# Antibody Fv binding to a MarR-family regulator

The binder covers a mostly helical surface, with acidic, basic and tyrosine side chains, on a MarR-family DNA-binding transcriptional regulator from Eubacteriales.

Target sequence: MNVNNSLSRRVGHITKCTQQHMDTALKPLELSSGSYPFILTLSDEEGINLEKLSRRIHVDKAMSTRTIQKLILLGYIKKLPDSKDQRACKLYLTDKAKEAVPVIRKALYDWIDQITVDIPEDKLEELYGMLDTILARAEEK

Starting Fv: VH: QVQLVQSGAEVKKPGASVKVSCKAFGYTDNKYFIHWVRQAPGQGLEWVGWIAMASGKTKYAQKFQGRVTMTRDTSISTAYMELSRLRSDDTAVYYCARPTGKFRTNALSVWGQGTMVTVSS VL: DIQMTQSPSSVSASVGDRVTIACRASQDISDLLNWYQQRPGKAPQLLIYAADILQSGVPSRFSGSGSGTDFTLTINSLQPEDFATYYCQQGYSWPLTFGGGTKLEIK

Predicted complex (target, then binder):
């Protein structure tokens, strides 16, 4: 098997193309492929600290700190003191970020629609099932 | 621009079969599902199944397995749903519907006008 | 099958009111929750897909939220045309399943 035709090459290249699309689509919001995942992750669970957020996104703490500081400056994220530990801070979405979440999600869905346009829906169903099987194996390791 | 047009109302006796058609207009290809959803009078919505227009592959809700048959004719962009061994509780409006785009939300954005099927003795 | 539980089953409200409708899935369905409006004698119409994305042409007074199992449809500043029945529907797995509906009536 040629490495250029491998599963990991295909998945990696699709991911890079997706990141480039999101950089372009989210530019009017001053968001990027490096920053929007912080907003989406907090949308799933507000009130987590920076360390937990970093682990969920798989980004090192230094990079996460810089990204969060930028998102605070842009008005997307706010820090509030932990009610049980005043020295700790928890991260929350602002109303600006909550309004941005559906825009971010639509950009992702529109992209998937574009890159799968030539594949019949029943074939997409089969593909997603196979990818789920592969993903389950990958996560076991 | 994009629309689904269904055949007219049907009155049937218990034990009979009914075949409802759904013609698609404004589509450029056959790479989509047509879903069927029914609604008994005064009741909620119930998914019956789908047919893939390209392949003819089907999936039916377990409740209808063995009584429903979905077919299509790609040359006239038409899907069909046939329900056999009709009972009085099959009385409902039968809708065809399909999603927008190809991404997997399974949101049904285009609906036919509905076909009333009445089953009475 | 994934059961969708909708509440309340009916609500009376006045023009200008804010109304919130809840929908709960029997298992995690991610953000694959859709909302429909059905006026009497008409086919359902898609309002919101993927939990919080407005369908084209839907007024901004409609909004959705939620993920996982708990979802909400909110209508701000009700208009006369909003008195209808609302359904949630999961798009996560076959069979597709709908909530029991919420009838929004004029007070």
């Amino acid at each position: 098997m040629n490495v250029n035709n491998s599963l990991s090459r295909r998945v990696g290249h699709i991911t890079k193309c997706t990141q480039q699309h999101m950089d372009t689509a989210l530019k009017p919001l001053e968001l990027s492929s490096g920053s929007y995942p912080f907003i989406l992750t907090l949308s799933d669970e507000e009130g987590i600290n920076l360390e937990k957020l970093s682990r969920r996104i798989h980004v090192d703490k230094a990079m996460s700190t810089r990204t969060i500081q930028k998102l605070i400056l842009l008005g997307y994220i706010k820090k509030l003191p932990d009610s049980k530990d005043q020295r700790a801070c928890k991260l929350y979405l602002t109303d600006k970020a909550k309004e941005a979440v559906p825009v971010i999600r639509k950009a992702l869905y529109d992209w998937i629609d574009q890159i799968t346009v030539d594949i019949p829906e029943d074939k997409l169903e089969e593909l997603y099932g196979m990818l789920d099987t592969i993903l389950a194996r990958a996560e076991e390791k | 621009q994009v629309q689904l047009v269904q055949s007219g109302a049907e009155v049937k006796k218990p034990g009979a079969s009914v075949k409802v058609s759904c013609k698609a207009f404004g589509y450029t290809d056959n790479k989509y599902f047509i879903h069927w959803v029914r609604q008994a009078p005064g009741q909620g919505l119930e998914w019956v199944g789908w047919i893939a227009m390209a392949s003819g592959k089907t999936k039916y809700a377990q409740k209808f397995q063995g009584r429903v048959t979905m077919t299509r004719d790609t040359s006239i962009s038409t899907a069909y749903m046939e329900l056999s061994r009709l009972r009085s509780d099959d009385t409902a409006v039968y809708y065809c519907a399909r999603p927008t785009g190809k991404f997997r939300t399974n949101a049904l954005s285009v609906w036919g006008q509905g076909t009333m099927v009445t089953v009475s003795s | 099958d994934i059961q969708m539980t909708q509440s309340p089953s009916s609500v009376s409200a006045s023009v200008g009111d804010r109304v919130t409708i809840a929908c709960r899935a029997s298992q995690d369905i991610s953000d694959l929750l859709n909302w429909y409006q059905q006026r009497p004698g008409k086919a359902p119409q898609l309002l919101i897909y993927a939990a919080d994305i407005l369908q084209s042409g839907v007024p901004s007074r409609f909004s959705g939220s939620g993920s996982g199992t708990d979802f909400t449809l909110t209508i701000n500043s009700l208009q006369p045309e909003d008195f209808a029945t609302y359904y949630c529907q999961q798009g996560y797995s076959w069979p597709l399943t709908f909530g029991g509906g919420t009838k929004l009536e004029i007070k």

All structures and binding outcomes here are predictions, with no affinity measurements behind them. Binder residues carry HC (heavy chain) or LC (light chain) and are numbered sequentially along each chain. Unprefixed residues belong to the target.

## LC CDR1 at Arg105 and Tyr109

The first variant changes LC Asp31 to Glu and LC Leu32 to Phe. In the starting template, the aspartate forms a salt bridge with Arg105 and a hydrogen bond with Tyr109, which the leucine only grazes.

Computed binding stays about level, and neither change is kept. The glutamate retains the hydrogen bond and lies against Arg105 without the salt bridge, suggesting that this charge pair is dispensable. The phenylalanine remains peripheral.

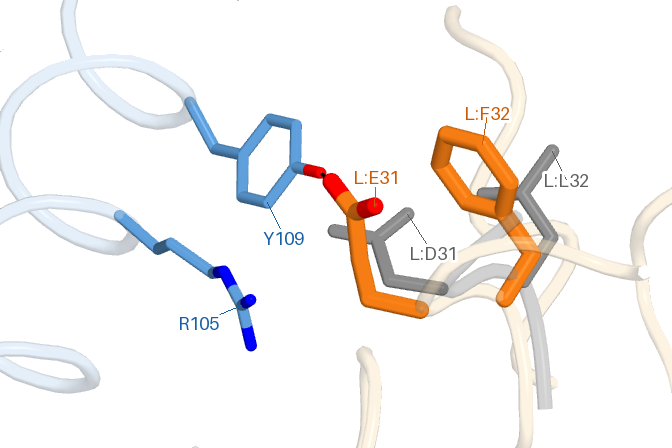
LC Asp31 to Glu and LC Leu32 to Phe near Arg105 and Tyr109, with old side chains gray, new ones orange and target residues blue. The close-ups each come from a single predicted structure, whose polar contacts are dashed; the description keeps to bonds found in a majority of the models.

## HC loops along the Tyr109 to Tyr128 stretch

HC Ala52 to Thr is paired with HC Lys102 to His. The alanine rests on Asp122, while the lysine lies across Val117, Glu121 and Leu124 and hydrogen-bonds through its backbone to Asp113.

The pair is a predicted loss. The threonine still meets Asp122. The histidine adds a hydrogen bond to Asp113 but gives up the lysine's packing, and HC Phe103 shifts from Tyr109 and Asp113 to Leu124 and Tyr128. This rearrangement may be the cost, though neither change is isolated.

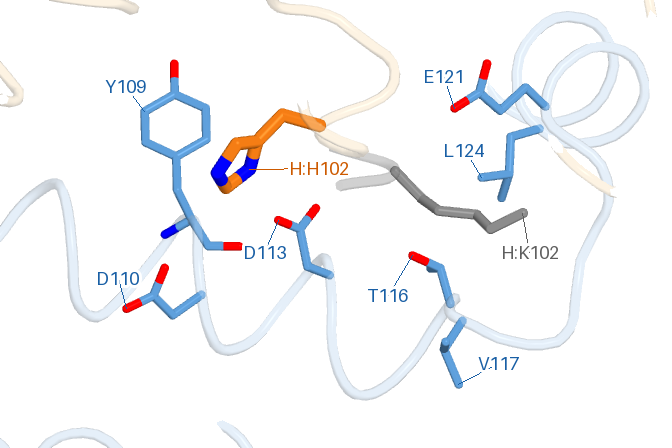
HC Lys102 to His, with Asp113, Val117, Glu121 and Leu124.

Next come HC Ala52 to Gly, at the Asp122 contact, and HC Arg104 to Tyr. The arginine pairs with Glu125 and leans on Tyr128.

Computed binding goes down sharply. No reliable complex emerges, so contacts cannot explain the drop. Glycine may loosen CDR2, or the rigid tyrosine may fit poorly.

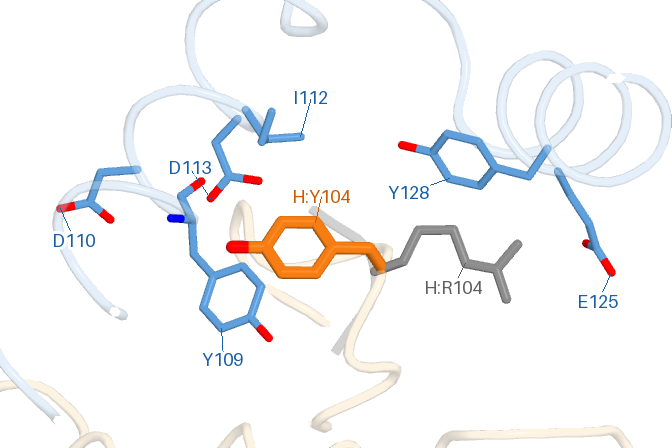
HC Arg104 to Tyr, with Ile112, Glu125 and Tyr128.

HC Lys102 to Arg, on its own, replaces the side chain spanning Val117, Glu121 and Leu124.

The predicted loss is large, and the Fv's placement becomes uncertain. Since the charge is preserved, shape probably matters: a broad guanidinium may not fit where a slender lysine does.

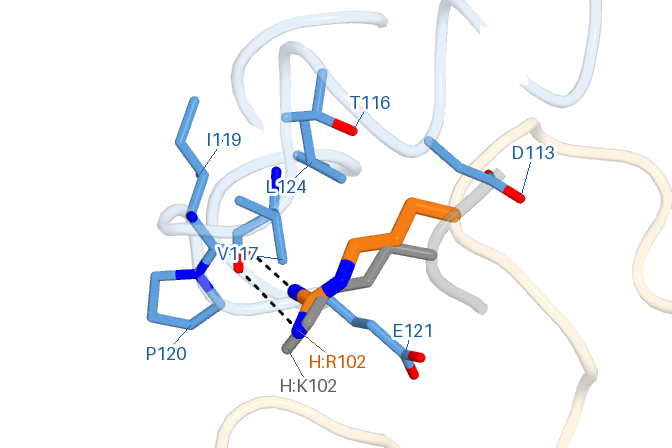
HC Lys102 to Arg, with Asp113, Val117, Glu121 and Leu124.

Another variant combines HC Arg104 to Glu with LC Asp52 to Ser. The arginine contacts Glu125 and Tyr128, and the aspartate touches Pro102 and pairs with Arg105.

It outperforms the starting design in silico and becomes the template. Both salt bridges disappear, but the glutamate settles against Ile112 and Tyr128 and hydrogen-bonds to that tyrosine. The serine makes only glancing contacts, while LC Ser67 gains a hydrogen bond to Asp44 and LC Asp31 closes onto Tyr109. HC Lys31 loses its bond to the Asp118 backbone. The changes together may let the Fv seat better.

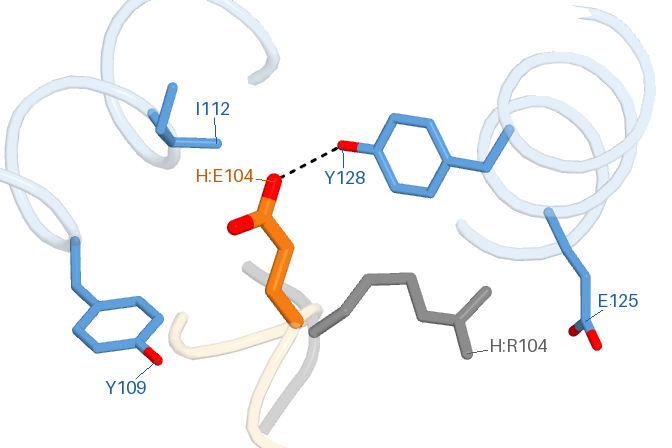
HC Arg104 to Glu, with Ile112, Glu125 and Tyr128.

HC Phe33 to Lys comes with HC Glu104 to Pro. The phenylalanine covers Glu121 and Asp122, its backbone bonded to Glu121, and the glutamate engages Ile112 and Tyr128.

This combination is predicted to impair binding. The lysine keeps those contacts and adds a salt bridge to Glu125, and HC Lys102 gains bonds to the target backbone. Proline, however, loses Ile112 and the Tyr128 hydrogen bond, and LC Asp31 loses its Tyr109 packing, which may outweigh the additions.

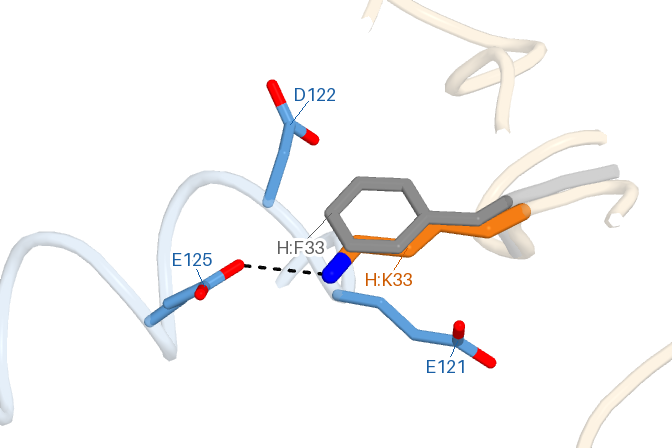
HC Phe33 to Lys, with Glu121, Asp122 and Glu125.

HC Lys57 to His and HC Thr105 to Met alter a lysine that just reaches Glu126 and a threonine seated on Tyr109.

The variant underperforms badly in silico and yields no dependable binding geometry. Crowding of Tyr109 by the longer methionine is plausible, but the histidine could also contribute.

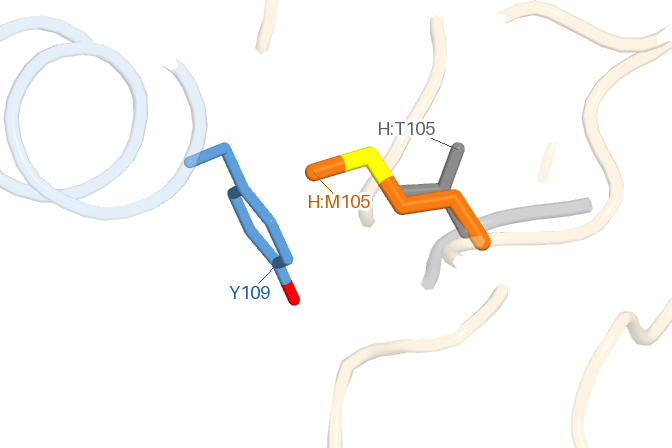
HC Thr105 to Met beside Tyr109, overlaid on the template's pose.

HC Glu104 to Arg restores the original residue at the Ile112 and Tyr128 contact, alongside LC Trp94 to Tyr. The tryptophan lies against Glu125 and hydrogen-bonds to it.

Computed binding goes down. The arginine touches Tyr128 without a hydrogen bond or its former salt bridge, and the smaller tyrosine scarcely reaches Glu125. Either weakened contact could be responsible.

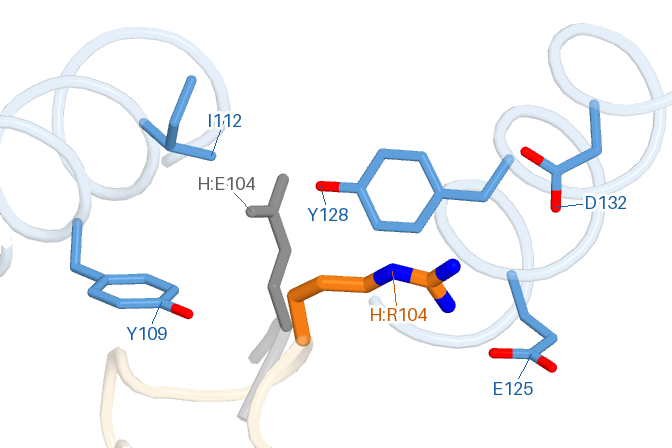
HC Glu104 to Arg, with Ile112, Glu125 and Tyr128.

## HC CDR1 and CDR2 around Pro120 to Asp122

HC Ala54 to Ser adds a hydroxyl to a residue that only brushes Pro120.

The result is a predicted gain, carried into the template. The serine sits closer against Pro120 and hydrogen-bonds to Asp122, probably helping because it supplies a donor to the carboxylate with little extra bulk.

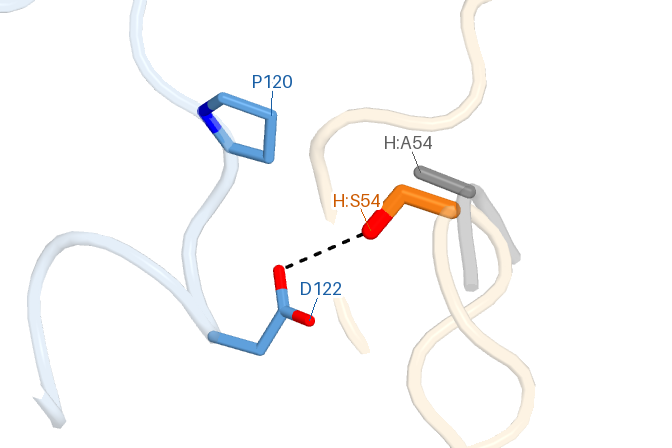
HC Ala54 to Ser, with Pro120 and Asp122.

Next door, HC Ser55 to Val replaces another hydrogen-bond partner of Asp122.

Computed binding falls steeply, with no trustworthy pose to inspect. Valine has no hydroxyl, and its branched, nonpolar side chain likely suits the carboxylate poorly.

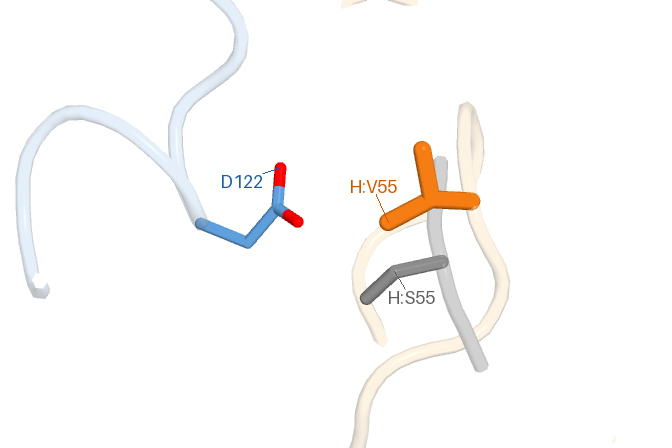
HC Ser55 to Val beside Asp122.

HC Phe33 to Ser is combined with LC Asp31 to Glu. In this template the ring covers Glu121, Asp122 and Glu125, and the aspartate engages Arg105 and Tyr109.

The pair is predicted to improve binding, and both changes enter the template. The serine keeps the backbone bond to Glu121 and adds one from its hydroxyl, while HC Trp50 now meets Asp122. The glutamate keeps the Tyr109 hydrogen bond but loses packing there and the Arg105 salt bridge. Removing a bulky ring from an acidic patch may help, though the changes are not tested separately.

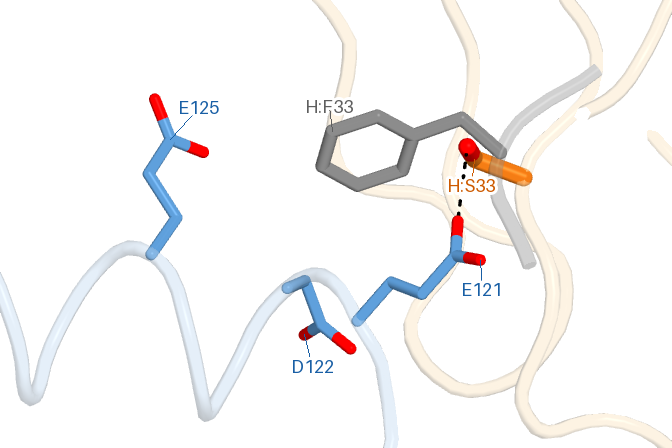
HC Phe33 to Ser, with Glu121, Asp122 and Glu125.

HC Ser33 to Ala removes the hydroxyl bonded to Glu121.

Predicted binding is essentially unchanged, and the template keeps serine. The backbone bond survives, and HC Lys31 gains one to the Val117 backbone. Small size may count for more here than the hydroxyl.

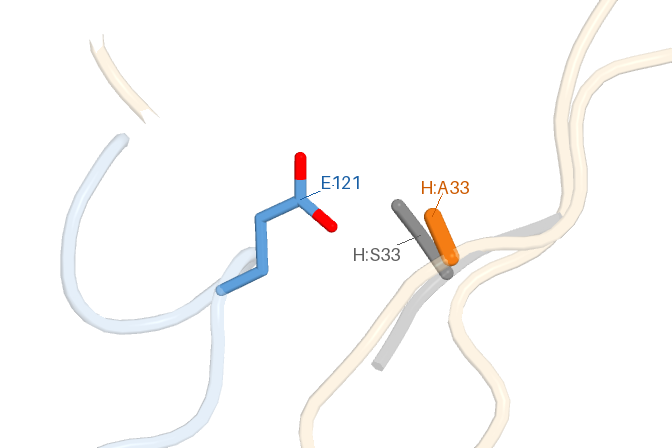
HC Ser33 to Ala beside Glu121.

HC Ser54 to Ala reverts the residue touching Pro120 and bonded to Asp122.

The variant ties with the template in silico, so serine stays. Alanine loses the hydrogen bond but now rests properly on Pro120. The earlier benefit of serine may therefore depend on its surroundings.

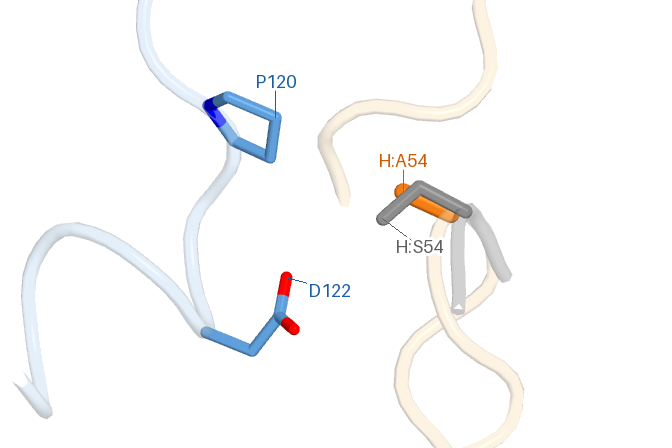
HC Ser54 to Ala, with Pro120 and Asp122.

## HC contacts with Glu125 and Tyr109

HC Lys59 to Arg accompanies HC Thr105 to His. The lysine forms a salt bridge with Glu125, and the threonine sits on Tyr109.

A predicted loss follows. Both new residues keep those contacts, but HC Lys102 loses the Tyr109 packing and the salt bridges to Asp110 and Asp113 that it makes in this template. The bulkier histidine may displace its CDR3 neighbour, although an effect of the arginine cannot be excluded.

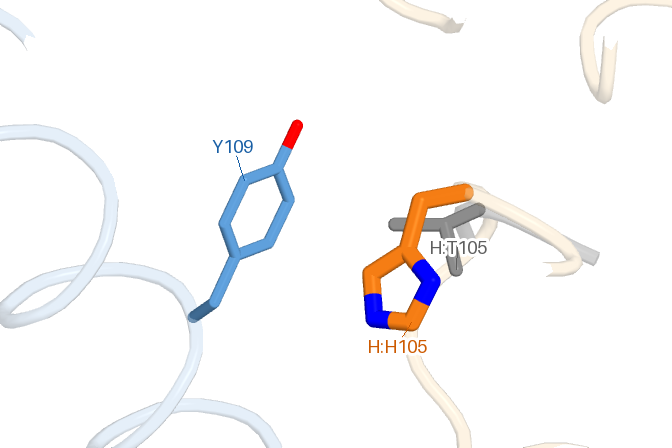
HC Thr105 to His beside Tyr109.

## The whole interface

The best design carries HC Phe33 to Ser, HC Ala54 to Ser, HC Arg104 to Glu, LC Asp31 to Glu and LC Asp52 to Ser. It shows a large predicted gain over the start, with a confidently modelled interface.

Final Fv: VH: QVQLVQSGAEVKKPGASVKVSCKAFGYTDNKYSIHWVRQAPGQGLEWVGWIAMSSGKTKYAQKFQGRVTMTRDTSISTAYMELSRLRSDDTAVYYCARPTGKFETNALSVWGQGTMVTVSS VL: DIQMTQSPSSVSASVGDRVTIACRASQDISELLNWYQQRPGKAPQLLIYAASILQSGVPSRFSGSGSGTDFTLTINSLQPEDFATYYCQQGYSWPLTFGGGTKLEIK

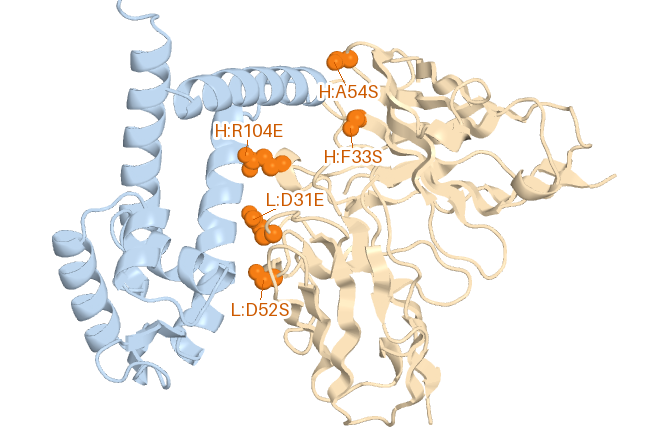
The final complex, with the target pale blue, the binder pale orange and changed side chains as orange spheres.

Around Pro120, Glu121 and Asp122, the predictions favor small side chains: serine at HC 55, and serine or alanine at HC 33 and HC 54. In CDR3 they favor HC Lys102 beside Asp110 and Asp113, HC Glu104 bonded to Tyr128, and compact HC Thr105 on Tyr109. HC Lys59 and LC Trp94 hold Glu125, while LC Glu31 and LC Ile53 cover Arg105 and Tyr109 without a salt bridge.

The clearest changes to avoid are arginine at HC 102 and valine at HC 55. On weaker evidence from paired changes, the predictions also disfavor histidine at HC 102, tyrosine or proline at HC 104, larger residues at HC 105, and replacing HC Ala52 or LC Trp94.